Researcher: The target is prefoldin subunit 6 from Babesia: MEALVVEVNALRQQYRDVAAAHSQLLTQQNECTTELEILEDDAKIYKSTGPILTTQSKSDAMMTITKRMEYIAAELEKKSDAMTSLQKSIEDKCRKLDASSAQQNIARSN

The starting nanobody is: QVQLQESGGGLVQAGGSLRLSCAASGSDFIIYMMGWYRQAPGKQRELVAAIFSSGSTSYANSVKGRFTISRDNAANTVYLQMNSLKPEDTAVYYCNVIALDESVGFGRYWGQGTQVTVSS

Modelled complex:
Amino acid sequence: MEALVVEVNALRQQYRDVAAAHSQLLTQQNECTTELEILEDDAKIYKSTGPILTTQSKSDAMMTITKRMEYIAAELEKKSDAMTSLQKSIEDKCRKLDASSAQQNIARSN
Amino acid sequence: QVQLQESGGGLVQAGGSLRLSCAASGSDFIIYMMGWYRQAPGKQRELVAAIFSSGSTSYANSVKGRFTISRDNAANTVYLQMNSLKPEDTAVYYCNVIALDESVGFGRYWGQGTQVTVSS
């Protein structure tokens, strides 16, 4: 009983930690999307002043941002999977707690 | 140059489904990301879904669980399966590709857009 309550609370804390990490990754993803939009607009401005140099700098930046977005997408998937697994573990242990409480109540009523 | 051909939009009742497709063609390019943006009247363009060369995907929170992005790498084609459509999904949907073009380098390419209208 008491050990199982401690285990459930530990799993709930792990879930909160992973959920916070997932939320930070969503923020980083939005930042990458914003950077891509800004970069596209700057390319329109630079065409008249130095297209070869501007094109190479834009190309390098787009590759960097795109690779970071790919990394963030993979990390979001991992965090989502971890949250699902933790939620299942919490639900399973909560069912055990409910069963133990019901059996203790039945025994005391008899 | 990368050329994009979109199809699959239209009018559908709320709760219905549509499947968008976008084929990328051209010579001497490598695709790093394919995806869909949408723009409703009076709103800013927003990312709906993206799929990367690794197979990793990204979704807007408003479409998670309802929309599925997938890719046929051999055909350089991306699909967006849109289920449980809502009037709020009404927008012009734009295919977007990030690719390395041999002649100009890394670039971002847009389709001409396809209208999706969801009636209540």

Modeller: All structures and outcomes here are computed rather than measured, so real binding may differ.

Researcher: Numbering sequentially along each chain, what comes of changing the binder's phenylalanine 52 to valine and serine 53 to glutamine, both in CDR2?

Modeller: The candidate ranks lower than its parent, the starting design. Phe52 lies against the target's Met69, Glu70 and Ala73, while Ser53 grazes Glu70. Valine may be too short to cover that helical patch, but no reliable pose emerges, and either replacement could be responsible.

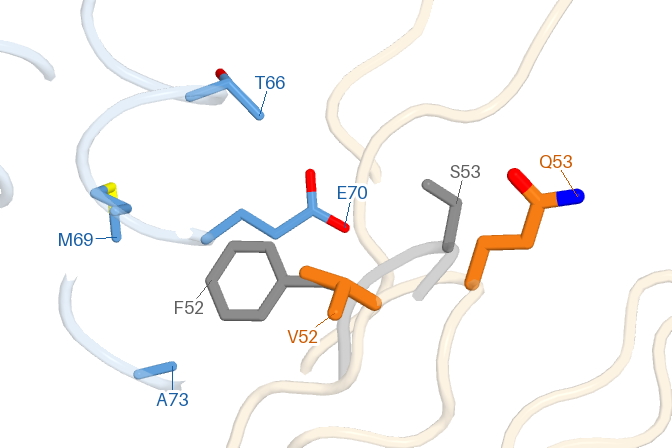
Phenylalanine 52 to valine and serine 53 to glutamine on the parent's pose, with old side chains gray, new ones orange, and target Thr66, Met69, Glu70 and Ala73 blue. Throughout, dashed lines are the polar contacts of just the one model drawn; the text counts only contacts that most of the models share.

Researcher: What about phenylalanine 52 to leucine with serine 58 to leucine, also in CDR2?

Modeller: Predicted binding is weaker, so the parent stays. Leucine lacks Phe52's flat ring and cannot make Ser58's hydrogen bond to target Gln29. The candidate's own contacts are uncertain.

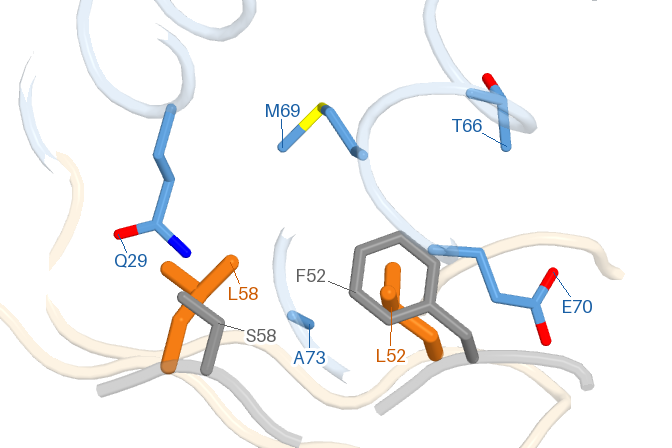
Leucine replacements at 52 and 58, with target Gln29, Met69, Glu70 and Ala73.

Researcher: And threonine 57 to serine in CDR2, with glycine 105 to serine and glycine 107 to aspartate in CDR3?

Modeller: It ranks about level and is not kept. All three original residues only skim the target, as does Ser105. Ser57 gains a backbone hydrogen bond to target Glu77, and Asp107 a salt bridge to target Lys58, perhaps offset by binder Ser58 losing its bond to Gln29.

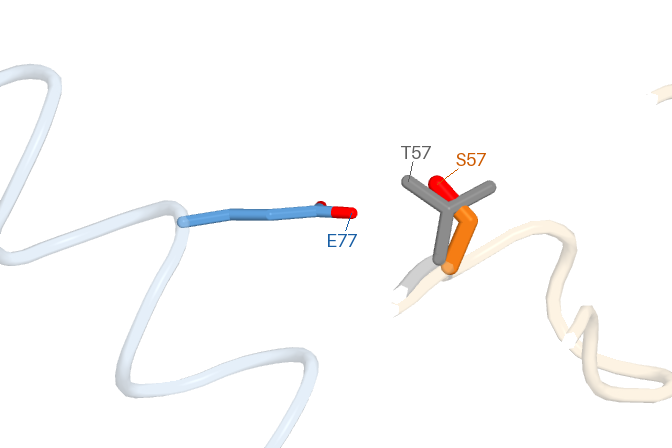
Threonine 57 to serine, with target Glu77.

Researcher: How does tyrosine 32 to leucine in CDR1 fare, alongside leucine 100 to aspartate in CDR3?

Modeller: The modelled interface improves, and this becomes the parent. Tyr32 only brushes target Thr66 and Lys67, whereas the smaller Leu32 settles against Thr66. Position 100 has no consistent contact before or after. Closer packing is a plausible cause, but the two replacements cannot be separated.

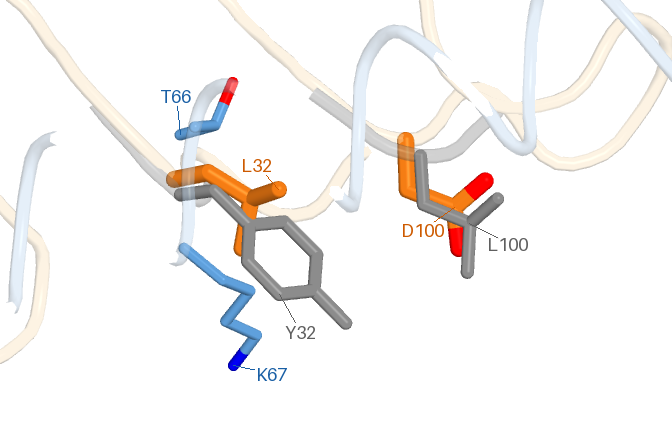
Tyrosine 32 to leucine and leucine 100 to aspartate, with target Thr66 and Lys67.

Researcher: What does serine 58 to histidine do?

Modeller: It scores far below the parent. Serine's small hydroxyl bonds to target Gln29, and a rigid ring may not fit there, though there is no dependable pose to confirm that.

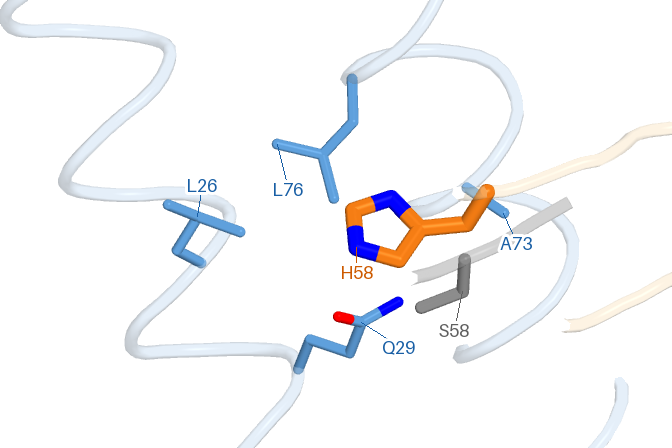
Serine 58 to histidine, with target Leu26, Gln29, Ala73 and Leu76.

Researcher: And serine 58 to glutamate with glycine 107 to arginine?

Modeller: That is a much poorer predicted binder, with no clear placement. Long, charged side chains replace the serine bonded to target Gln29 and a glycine just reaching target Met62. Either might crowd the interface or bury a charge.

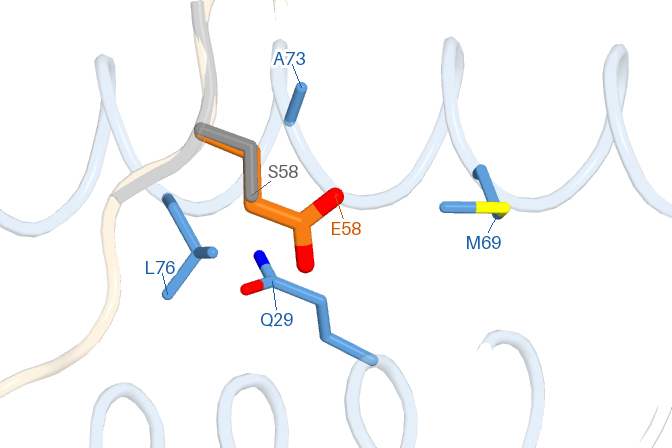
Serine 58 to glutamate on the parent's pose, with target Gln29, Met69, Ala73 and Leu76.

Researcher: What about phenylalanine 106 to valine, in CDR3?

Modeller: It ranks higher and is carried forward. Valine keeps the backbone hydrogen bond to target Ser59 and the packing against Ser59, Met62 and Met63, so the ring appears dispensable. Binder Ile98 loses its packing against Met62. These contacts do not explain the gain.

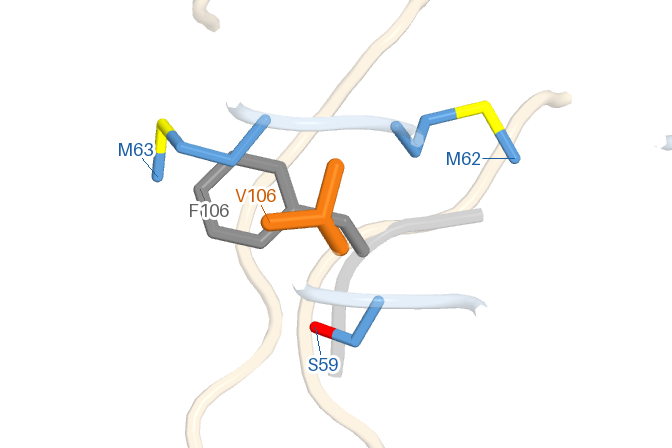
Phenylalanine 106 to valine, with target Ser59, Met62 and Met63.

Researcher: And serine 56 to isoleucine, in CDR2?

Modeller: The ranking hardly moves, and the parent stays. Serine rests against target Ala73, while isoleucine also reaches Glu70 and Ala74. However, binder Ser53 loses its hydrogen bond to Glu70, and Ser54 its backbone bond and packing there, so gains and losses may cancel.

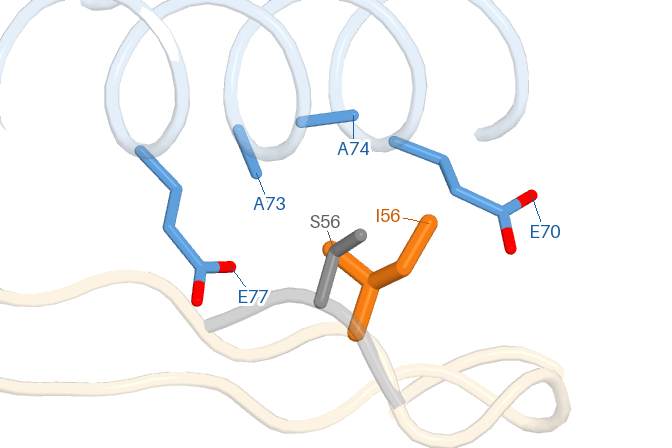
Serine 56 to isoleucine, with target Glu70, Ala73, Ala74 and Glu77.

Researcher: How does serine 58 to leucine do alone?

Modeller: Predicted binding is about unchanged, and it is not kept. Packing against target Gln29 replaces the hydrogen bond, while binder Lys64 loses its bond to target Ser80, and Arg108 its packing against Met62. This tolerance suggests that position 52 caused the earlier double leucine's decline, although that parent was different.

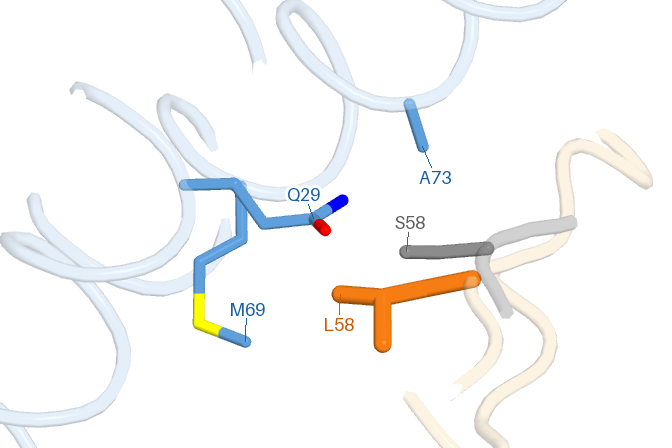
Serine 58 to leucine, with target Gln29, Met69 and Ala73.

Researcher: What happens with arginine 108 to glutamine, in CDR3?

Modeller: The modelled interface deteriorates sharply. Arg108 lies along target Leu36 and Met62 and forms salt bridges with Glu37 and Glu40. Shorter, neutral glutamine cannot form those bridges, which may be why no convincing pose appears in this background.

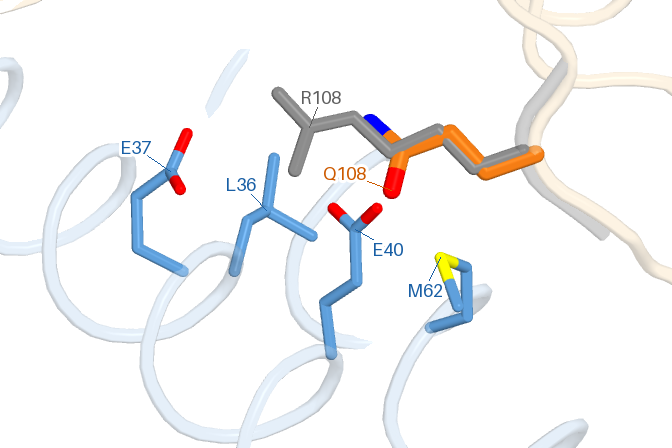
Arginine 108 to glutamine on the parent's pose, with target Leu36, Glu37, Glu40 and Met62.

Researcher: And phenylalanine 52 to aspartate with tyrosine 59 to valine, in CDR2?

Modeller: The candidate ranks far lower and cannot be placed reliably. Tyr59 has only marginal contact with target Gln29, so suspicion falls on Asp52, which would strip the ring from Met69 and Ala73 and put a negative charge beside Glu70.

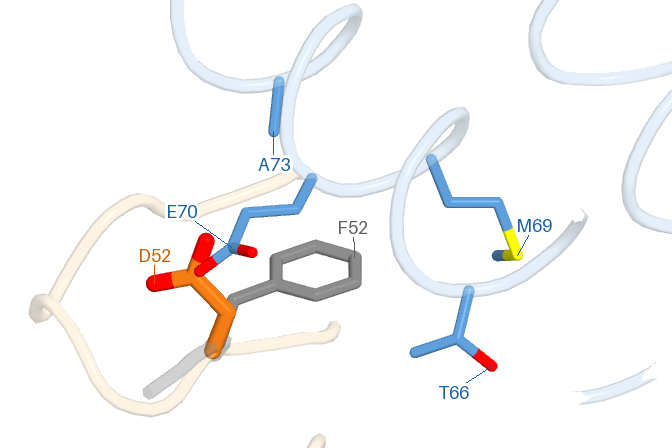
Phenylalanine 52 to aspartate on the parent's pose, with target Met69, Glu70 and Ala73.

Researcher: What about serine 56 to isoleucine, serine 58 to threonine and arginine 108 to glutamine together?

Modeller: This is a better predicted binder, and all three pass into the parent. Ile56 again spreads over target Glu70, Ala73 and Ala74, with the same losses at binder Ser53 and Ser54. Thr58 keeps the hydrogen bond to Gln29 and, with an extra methyl group, adds packing against Ala73. Gln108 loses the salt bridges and merely grazes Leu36, Glu40 and Met62. Since Ile56 alone is neutral and Gln108 alone very costly, the effects seem to depend on context, and no single replacement earns the credit.

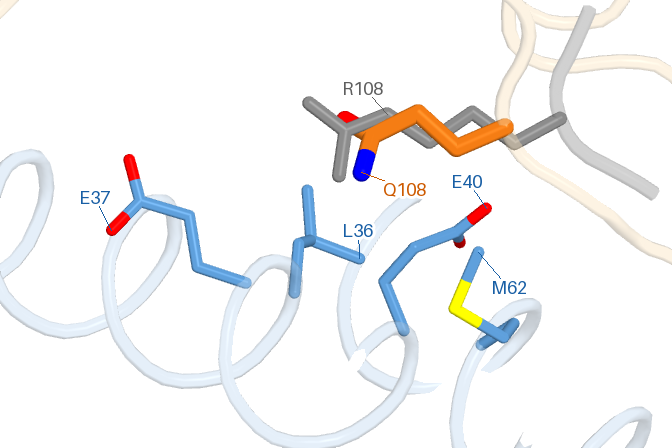
Arginine 108 to glutamine, with target Leu36, Glu37, Glu40 and Met62.

Researcher: And threonine 57 to isoleucine with glutamine 108 to threonine?

Modeller: Predicted binding is much weaker. The pose shifts, and neither new residue holds a contact. Thr57 only skims target Ala73 in the parent, and Gln108's contacts are also light, so their loss hardly explains so large a drop.

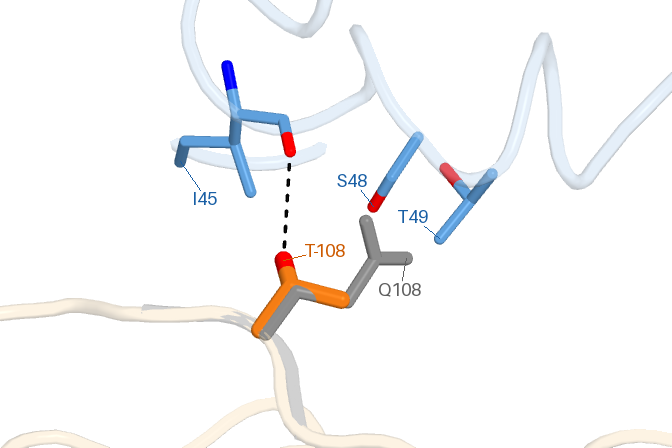
Glutamine 108 to threonine, with the parent laid onto the new pose beside target Ile45, Ser48 and Thr49.

Researcher: What does phenylalanine 52 to asparagine do?

Modeller: It scores far below the parent, with no trustworthy pose. Here position 52 is isolated: a small polar amide apparently cannot stand in for the ring lying against target Met69 and Glu70.

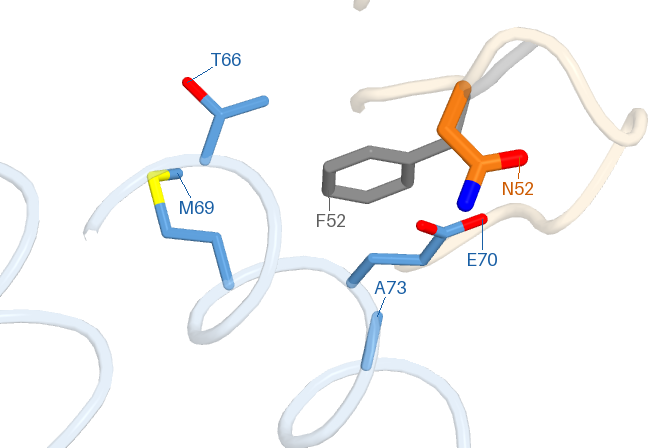
Phenylalanine 52 to asparagine on the parent's pose, with target Met69, Glu70 and Ala73.

Researcher: How about serine 54 to tyrosine and threonine 58 to methionine in CDR2, with valine 104 to tyrosine in CDR3?

Modeller: The modelled interface deteriorates greatly, and the binder sits differently. Position 54 trades its hydrogen bond to target Glu70 for packing against Ala73. Position 58 leaves Gln29 and Ala73 for Leu36 and Glu37, and 104 loses its faint contact with Thr55. Losing two small hydrogen-bonding residues may unseat CDR2, though the causes are entangled.

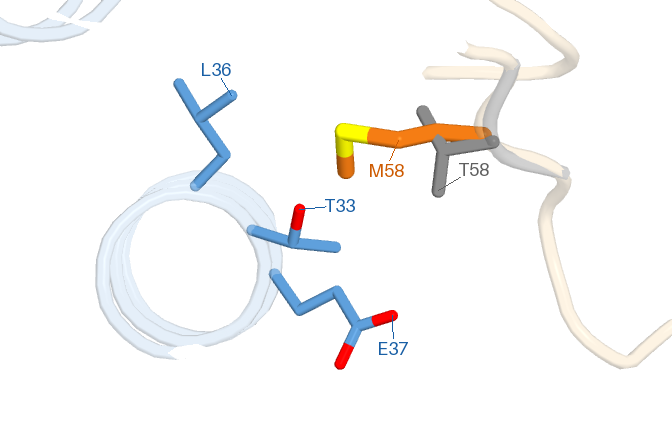
Threonine 58 to methionine, with the parent laid onto the new pose beside target Thr33, Leu36 and Glu37.

Researcher: And phenylalanine 52 to histidine with aspartate 100 to threonine?

Modeller: It ranks far lower, and its pose is uncertain. Asp100 scarcely reaches target Met63, so the likelier cause is histidine, whose ring may be too small or polar for the patch at Met69 and Glu70.

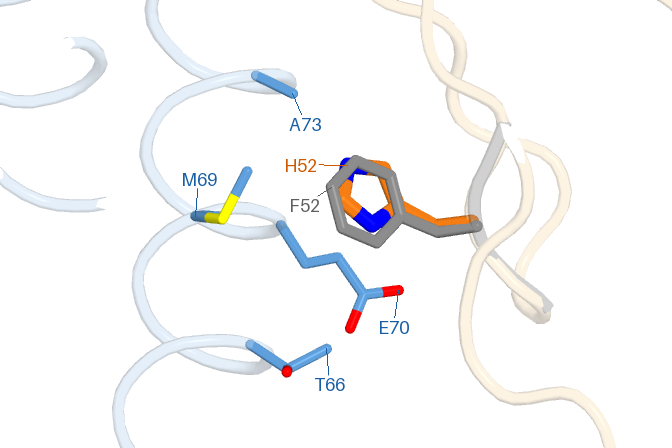
Phenylalanine 52 to histidine on the parent's pose, with target Met69, Glu70 and Ala73.

Researcher: Which design is best overall?

Modeller: The one carrying Leu32, Ile56, Thr58, Asp100, Val106 and Gln108, which ranks far above the start and has a confidently predicted interface: QVQLQESGGGLVQAGGSLRLSCAASGSDFIILMMGWYRQAPGKQRELVAAIFSSGITTYANSVKGRFTISRDNAANTVYLQMNSLKPEDTAVYYCNVIADDESVGVGQYWGQGTQVTVSS

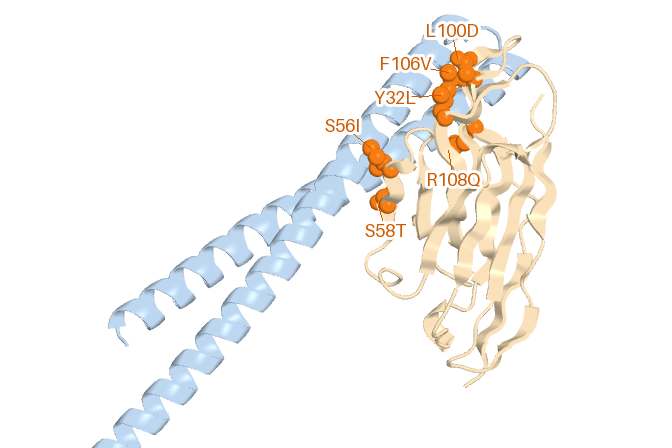
The final complex, with the target pale blue, the binder pale orange and the replaced side chains as orange spheres.

Researcher: What does this target want from a binder?

Modeller: The predictions favor hydrophobic packing against its helices, flanked by small hydrogen-bonding residues. In CDR2, that means Phe52 against Met69 and Glu70, Ser54 bonded to Glu70, and Ile56 over Ala73 and Ala74 together with Thr58 bonded to Gln29. Aliphatic side chains suffice nearby, with Leu32 now against Met63, and Val106 against Ser59, Met62 and Met63.

The framework also contributes, though it is never varied: Tyr37 and Leu47 meet target Thr33 and Gln29, Arg45 pairs with Glu37, and Lys64 bonds to Ser80.

The predictions disfavor every candidate that replaces Phe52. They also disfavor histidine at 58, and possibly glutamate or methionine, although leucine is tolerated. Giving up Arg108's salt bridges is favored only alongside Ile56 and Thr58.